Mutating a nanobody against a tetratricopeptide repeat protein

The target is a tetratricopeptide repeat protein from Enterobacterales: MLYKNGLLKDARCDKIMDLLNSSAQKDFELAYLNIGNLYSTGECVNRDMHEAVIWWEKASIKNNGQAEFNLAGAYMRGDGVFPDSGMADIYLKKSCSHGYAGACDLLKNNIHY

The starting nanobody, numbered sequentially along its chain, is: QVQLVESGGGLVQAGGSLRLSCGASGTTYSIDIMGWYRQASGKQRELVASISSGGIIKYADSVKGRFTISRDNAKNTVYLQMNSLKPEDTAVYYCKALLWRIGSYSFYWGQGTQVTVSS

Folding the sequences together gives this model.
């Protein structure tokens, strides 16, 4: 369940957070991805890459290739996690195998770290 | 629009040194991966060295121990110190940047700088 912060949130953010929390309680993978994305950008919540990684990992358990692509990037930057090229490679390969074409392109072209 | 500007190429004698620089403009974000590729006449472009914003470094086997990559994340600038240069290092050296955004990525290339190593 997402935790709301701040004294002045607009009604749009309240509706977004309510929808995402409800969808996450029903174990919908796209809710996990989108909650992770909100934490990564700081939209509607305070930016927190540690939280973003946690939520993207939940989406990865559901084979969400976009979340796995984002996790690979986080490990390359050391953003919310300690930098780790091995983990980045693992998640990039998972992302490709789960149908995310951008990950497959990076692996095919040998254009990564 | 991200633009990469390379400098530091030129003519040098075998055994000499050069330092390449590449600065990125047109973005306020730290660039995820910056690196150097080279292309000798008639050859395929090959990775020389890369460095992530998190400090992950990779070198081609042919340059290990002679070349050192580094970066200044605040300036979005990557450097390549090239020591003990050999004639086979002669090539056009290209700077490359990867921006790894949520759900996507973009590559940007510099126009290249010539490095010529004479015997």
């Amino acid at each position: 369940m997402l935790y709301k912060n701040g004294l002045l949130k607009d009604a749009r953010c309240d509706k977004i957070m309510d929808l995402l929390n409800s969808s996450a309680q029903k174990d919908f993978e796209l809710a996990y991805l989108n909650i992770g994305n909100l934490y990564s950008t700081g939209e509607c919540v305070n930016r927190d890459m540690h939280e973003a990684v946690i939520w993207w990992e939940k989406a990865s358990i559901k084979n969400n290739g976009q979340a796995e692509f984002n996790l690979a990037g986080a490990y390359m930057r050391g953003d919310g996690v300690f930098p780790d090229s091995g983990m980045a490679d693992i998640y990039l390969k998972k992302s490709c195998s789960h149908g995310y074409a951008g990950a497959c392109d990076l692996l095919k072209n040998n254009i990564h770290y | 629009q991200v633009q990469l500007v390379e400098s530091g190429g030129g003519l040098v004698q075998a055994g000499g040194s050069l330092r390449l620089s590449c600065g990125a403009s047109g973005t306020t974000y730290s660039i995820d991966i910056m690196g150097w590729y080279r292309q000798a006449s008639g050859k395929q472009r090959e990775l020389v060295a890369s460095i992530s914003s998190g400090g992950i470094i990779k070198y081609a086997d042919s340059v290990k121990g002679r070349f050192t990559i580094s970066r200044d994340n605040a300036k979005n600038t990557v450097y390549l110190q090239m020591n003990s240069l050999k004639p086979e290092d002669t090539a056009v050296y290209y700077c490359k940047a990867l921006l790894w955004r949520i759900g996507s990525y973009s590559f940007y290339w510099g126009q290249g700088t010539q490095v010529t190593v004479s015997s």

All structures and effects described here are computed predictions for the binding interface, not measurements.

The first design changes I to L at position 56 in CDR2 and Y to H at position 105 in CDR3. Predicted outcome: a gain of affinity. L56 still packs against target M76, P83 and S85, though no longer D84. H105 gives up the tyrosine's contact with target F69, keeps G102 and L106, and forms a hydrogen bond to target D105. A small polar ring plausibly suits this acidic neighbor, but either mutation could be responsible. This design becomes the template, the best so far, on which further mutations are made.

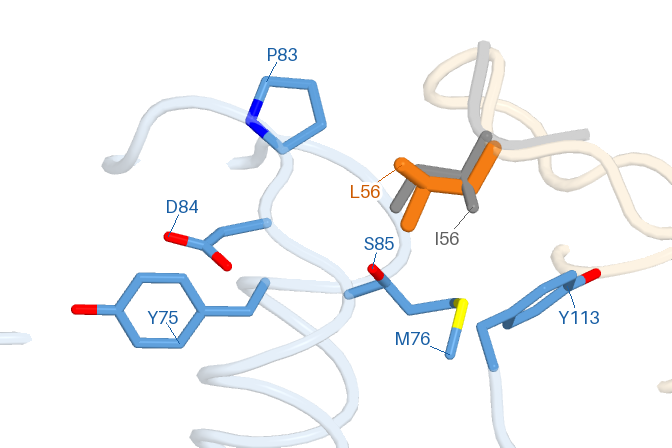
I to L at position 56 near target M76, P83 and S85, with the old side chain gray, the new one orange and target residues blue. Here and below, any dashes link polar atoms that lie close in one sampled model; the text counts only contacts that most of the models share.

For the variant with D to S at position 32 in CDR1 and F to I at position 107 in CDR3, predicted binding improves. S32 still lies against target R77 but loses the aspartate's salt bridge. F107 covered target L106, N109 and I111, whereas I107 only grazes L106. Elsewhere, binder L56 reaches target D84 and binder I102 reaches target N37. The losses at the mutated sites do not explain the gain, but suggest that both the salt bridge and the aromatic ring are dispensable. Both mutations join the template.

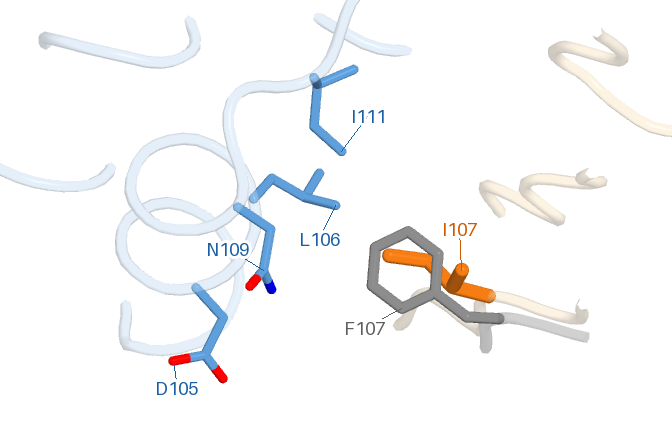
F to I at position 107, with target L106, N109 and I111.

For S to P at position 52 in CDR2, predicted binding is much lower. Serine donates a hydrogen bond to the backbone of target M76. Proline still touches M76 but has no donor, and binder L56 loses its own contact with that methionine. The serine probably fastens this loop to the target, and the template keeps it.

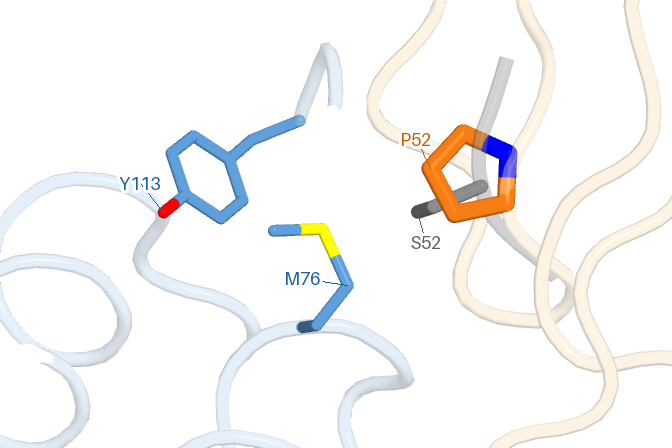
S to P at position 52, with target M76 and Y113.

The next design changes S to D at position 32 and L to W at position 56. Predicted outcome: a large loss of affinity. No reliable docked arrangement emerges, so new contacts cannot be read. Aspartate at 32 was accommodated earlier, which casts suspicion on the tryptophan: it may be too bulky for leucine's place among target M76, P83, D84 and S85. Neither mutation is kept.

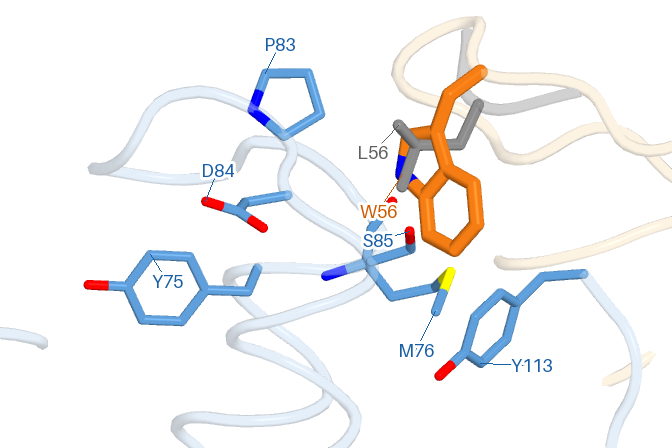
L to W at position 56, laid onto the template's pose near target M76, P83, D84 and S85.

With S to G at position 104 and I to L at position 107, both in CDR3, modelled binding persists essentially unchanged. Glycine, like serine, only brushes target F69 and Y100. L107 loses the faint contact with target L106, while binder Y37 picks up target H112. Both mutated side chains appear peripheral, and the template stays as it is.

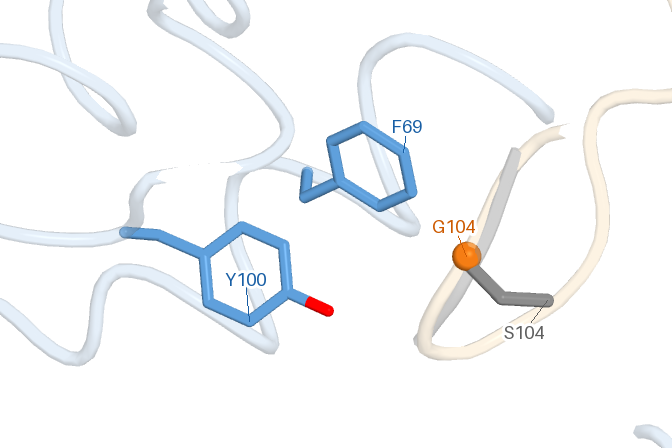
S to G at position 104, with target F69 and Y100.

For I to P at position 102 in CDR3, predicted binding is higher. Isoleucine touches target N37, W56 and N70, while proline rests on W56 alone. Proline rings often stack well on aromatic side chains, and they restrict the backbone. That may steady the neighboring binder G103, whose backbone hydrogen-bonds to target N70 and Y100. P102 enters the template.

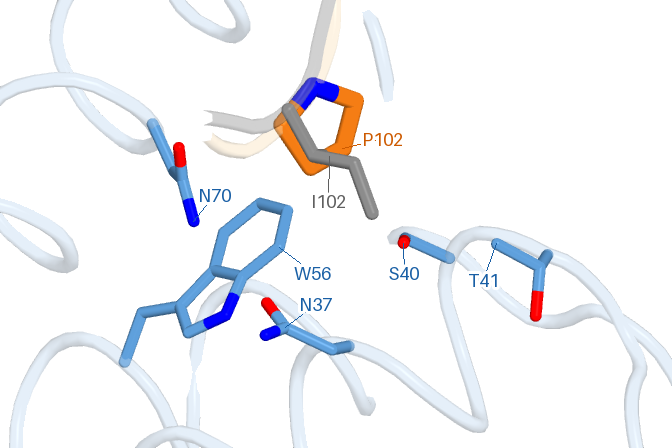
I to P at position 102, with target N37, W56 and N70.

Another design changes G to W at position 54 in CDR2 and H to I at position 105. Predicted outcome: a large loss of affinity, with no dependable model of the complex. In the template, G54 lies close to target M76, R77, G78 and P83, where tryptophan may not fit. H105 here packs on target F69, G102 and L106, and a branched isoleucine may replace its flat ring poorly. The two effects cannot be separated, and both mutations are dropped.

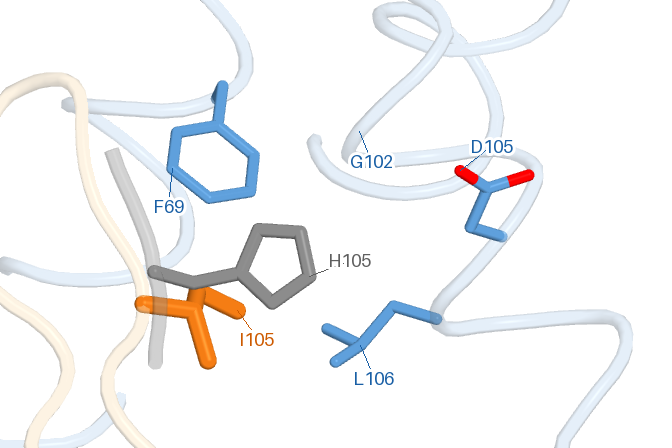
H to I at position 105, with target F69, G102, D105 and L106.

For the variant with P to S at position 102 and G to N at position 103, predicted binding deteriorates. Serine trades proline's packing on target W56 for glancing contacts with S40, W56 and N70. N103 keeps the backbone hydrogen bonds to target N70 and Y100 and adds a side-chain bond to N70. That extra bond may not repay the lost ring or the replacement of a glycine in the loop. The template is retained.

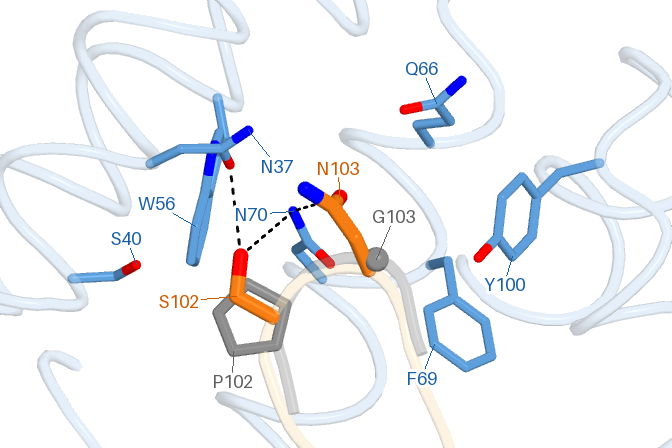
P to S at position 102 and G to N at position 103, with target W56, N70 and Y100.

For G to P at position 54 together with P to A at position 102, computed binding is lower. P54 presses on target M76, R77 and P83, which glycine only skims, and A102 still touches target W56. Binder K58 and K96 also gain contacts, with target Y113 and I111 respectively. Contacts therefore do not explain the loss. Backbone effects might, since proline constrains CDR2 while alanine loosens CDR3. Neither mutation is carried forward.

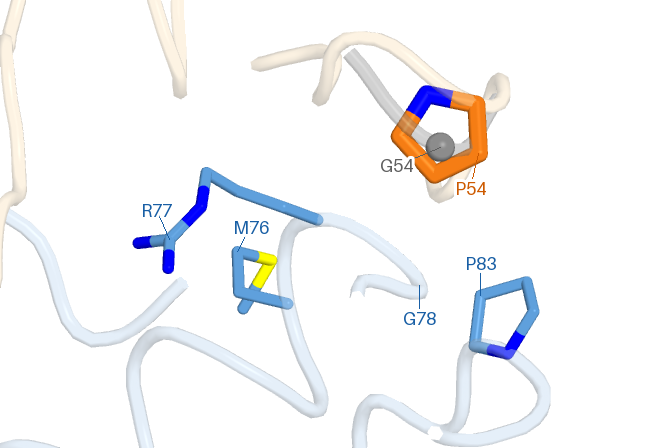
G to P at position 54, with target M76, R77, G78 and P83.

The next design changes I to F at position 33 in CDR1 and S to V at position 50 in CDR2. Predicted outcome: a loss of affinity. F33 keeps isoleucine's contacts with target M76 and Y113 and adds I111, while V50 loses serine's light touch on Y113. Binder L56 and K58 both gain contact with that tyrosine, L56 also through a backbone hydrogen bond. These contacts offer no clear reason for the decline, and the template stands.

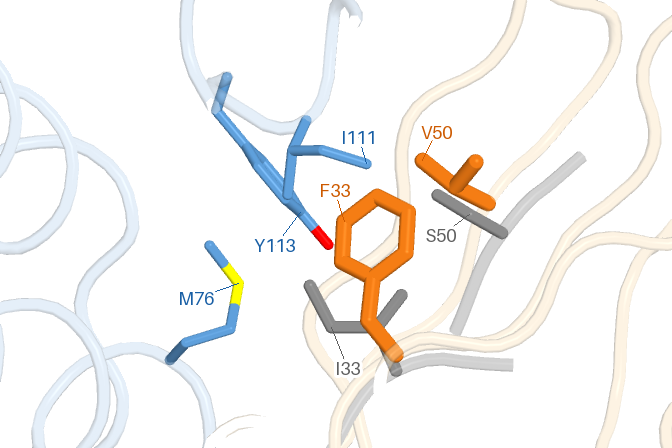
I to F at position 33 and S to V at position 50, with target M76, I111 and Y113.

With S to T at position 30 in CDR1 and S to L at position 50, modelled binding improves. Neither residue at 30 makes lasting contact with the target, and L50 only grazes target N110 and Y113. The larger changes are nearby: binder L56 packs on Y113 and forms a backbone hydrogen bond to it, and binder K58 bonds to the backbone of target H112. The L56 contacts also appeared in the previous design, so the K58 bond may be the more telling. Both mutations join the template, perhaps helping indirectly to seat the target's C-terminal end.

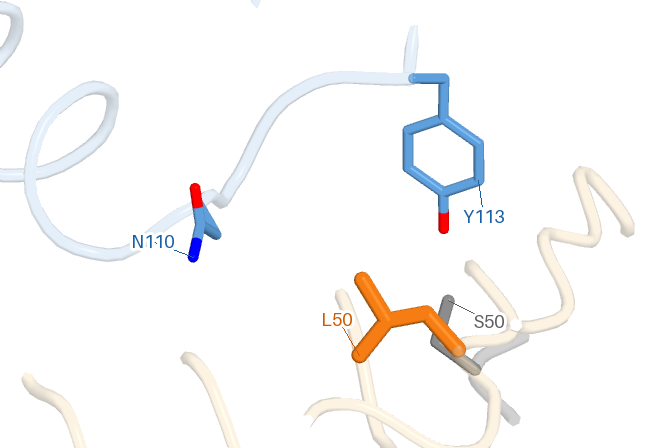
S to L at position 50, with target N110 and Y113.

For I to T at position 51 in CDR2 and R to K at position 101 in CDR3, predicted binding is lower. The marginal contacts stay the same, position 51 with target Y113 and position 101 with target F69 and N70. However, binder K58 loses its bond to target H112. Position 51 usually points into the nanobody's core, so a polar threonine might unsettle CDR2. Both mutations are discarded.

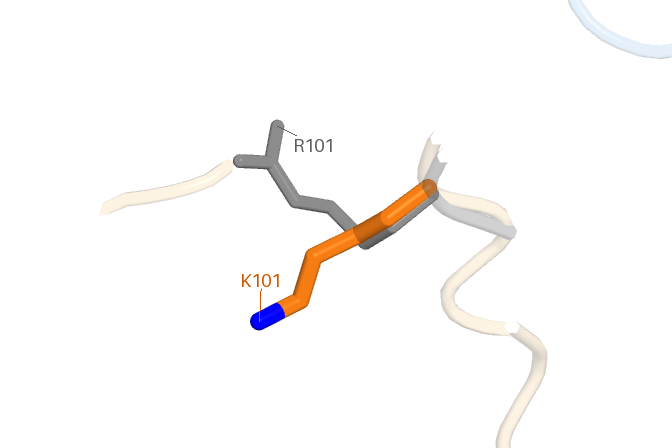
R to K at position 101, with no target residue near enough to be drawn.

A further design changes L to V at position 98 and W to Y at position 100, both in CDR3. Predicted outcome: a large loss of affinity, with no credible bound pose. In the template, L98 packs on target L106 and I111. W100 nestles among target F69, A72, G73, M76, L92 and L106, and its backbone hydrogen-bonds to R77. Both replacements are smaller and probably leave this hydrophobic surface underfilled. The template keeps leucine and tryptophan.

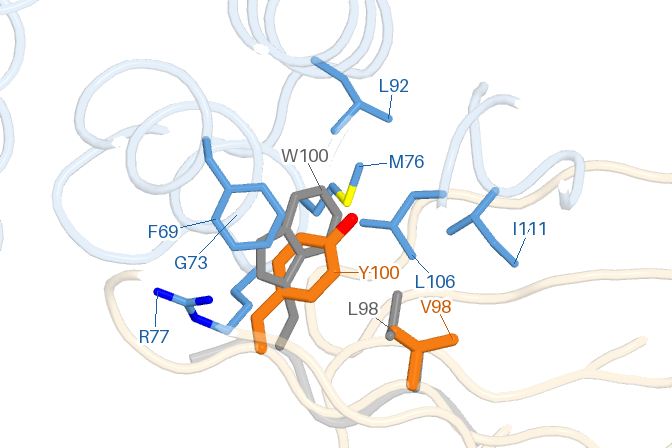
L to V at position 98 and W to Y at position 100, with target F69, M76, L92, L106 and I111.

For the variant with G to K at position 54 and L to F at position 56, predicted binding deteriorates sharply. K54 forms a salt bridge with target D79 but approaches the like charge of target R47. F56 keeps target M76 and P83 while losing D84, S85 and Y113. Binder S52 and K58 also lose their hydrogen bonds to target M76 and H112. The larger side chains appear to displace CDR2, at a cost that one salt bridge cannot offset. Neither is kept.

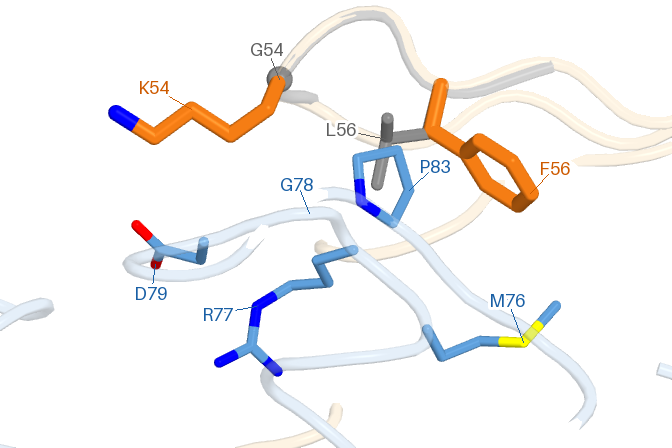
G to K at position 54 and L to F at position 56, with the template laid onto the new pose near target M76, D79 and P83.

For S to D at position 52 with P to G at position 102, computed binding is much lower, and the partners find no convincing fit. Aspartate, like proline before it, has no side-chain donor to replace serine's bond to the backbone of target M76. Glycine removes the ring that rests on target W56 and makes CDR3 more flexible. Either could be damaging, and the template is unchanged.

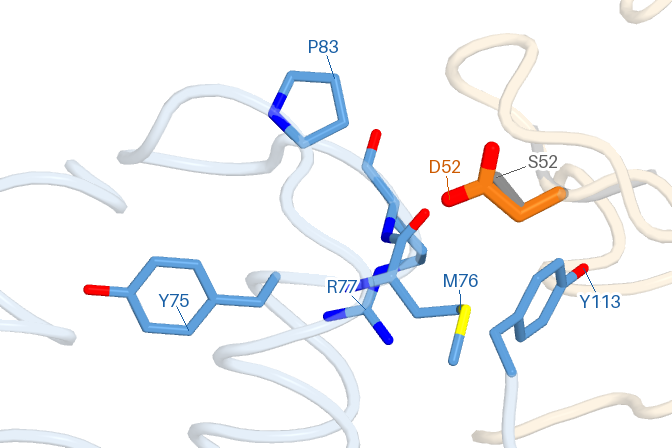
S to D at position 52, laid onto the template's pose near target M76 and R77.

The next design changes S to Y at position 32 and G to D at position 54. Predicted outcome: a large loss of affinity. The bound arrangement is too uncertain to interpret. Both original residues are small and lie beside target R77, so crowding is a possible cause, even though aspartate could complement the arginine's charge. Both mutations are set aside.

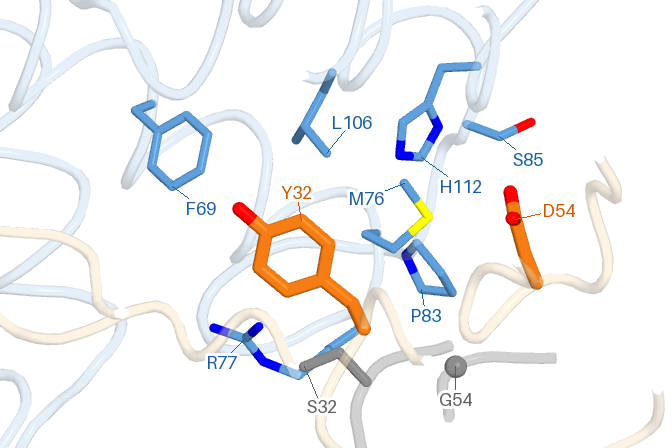
S to Y at position 32 and G to D at position 54, with target M76, R77 and P83.

With K to M at position 58 in CDR2 and W to D at position 100, modelled binding deteriorates severely, again without a trustworthy pose. Methionine cannot supply lysine's hydrogen bond to target H112. Aspartate would put a short, charged group into the hydrophobic pocket that tryptophan fills, which is likely the greater penalty. The template keeps both original residues.

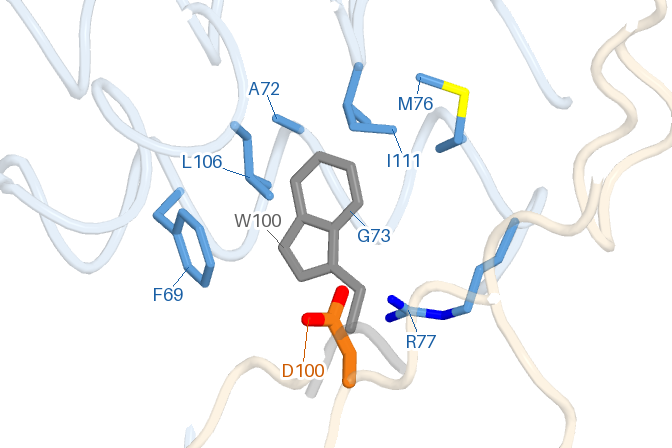
W to D at position 100, laid onto the template's pose near target F69, A72, G73, M76 and L106.

For I to L at position 51 and L to E at position 56, predicted binding is much lower. L51 loses a slight contact with target Y113. E56 hydrogen-bonds to the side chain and backbone of target S85 but abandons M76, P83, D84 and Y113. These polar bonds seem a poor exchange for leucine's broad packing, and neither mutation is adopted.

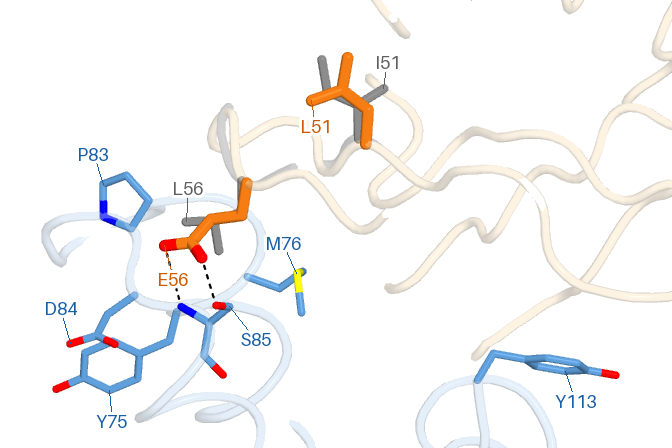
I to L at position 51 and L to E at position 56, with target M76, P83, S85 and Y113.

The best design overall is the template carrying T30, S32, L50, L56, P102, H105 and I107. Its interface is modelled with confidence, and it is predicted to bind far better than the starting nanobody.

Its sequence is: QVQLVESGGGLVQAGGSLRLSCGASGTTYTISIMGWYRQASGKQRELVALISSGGLIKYADSVKGRFTISRDNAKNTVYLQMNSLKPEDTAVYYCKALLWRPGSHSIYWGQGTQVTVSS

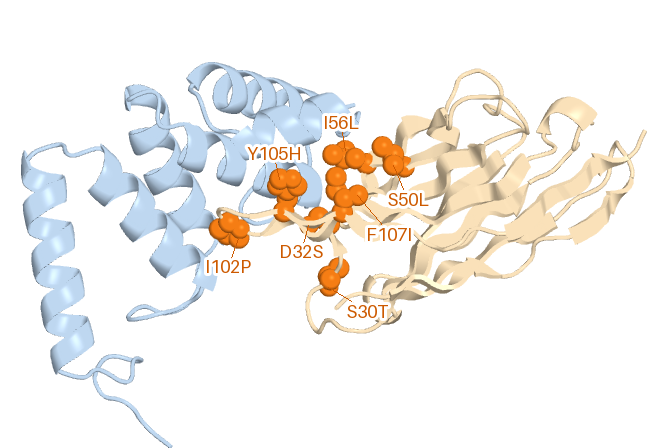
The whole final complex, with the target pale blue, the nanobody pale orange and side chains that differ from the start as orange spheres.

Against this target, the predictions favor a large hydrophobic anchor, binder W100, in the pocket around target F69, M76 and L106, with binder L98 alongside. They favor proline at 102 against target W56, glycine at 103 with its backbone bonded to target N70 and Y100, and histidine at 105, which can reach target D105. In CDR2 they favor a small donor, S52, for the backbone of target M76, glycine at 54, leucine at 56 spanning target M76, P83 and Y113, and lysine at 58 for the backbone of target H112. Binder I33 adds packing on target M76, while serine suffices at 32.

The predictions disfavor losing the donor at 52, enlarging 54, placing aromatic or charged residues at 56, and shrinking 100 or 102. Most of these lessons rest on paired mutations, and only the prolines at 52 and 102 are tested alone. Throughout, preserving the packing and the backbone hydrogen bonds appears to matter more than adding a salt bridge or an extra contact.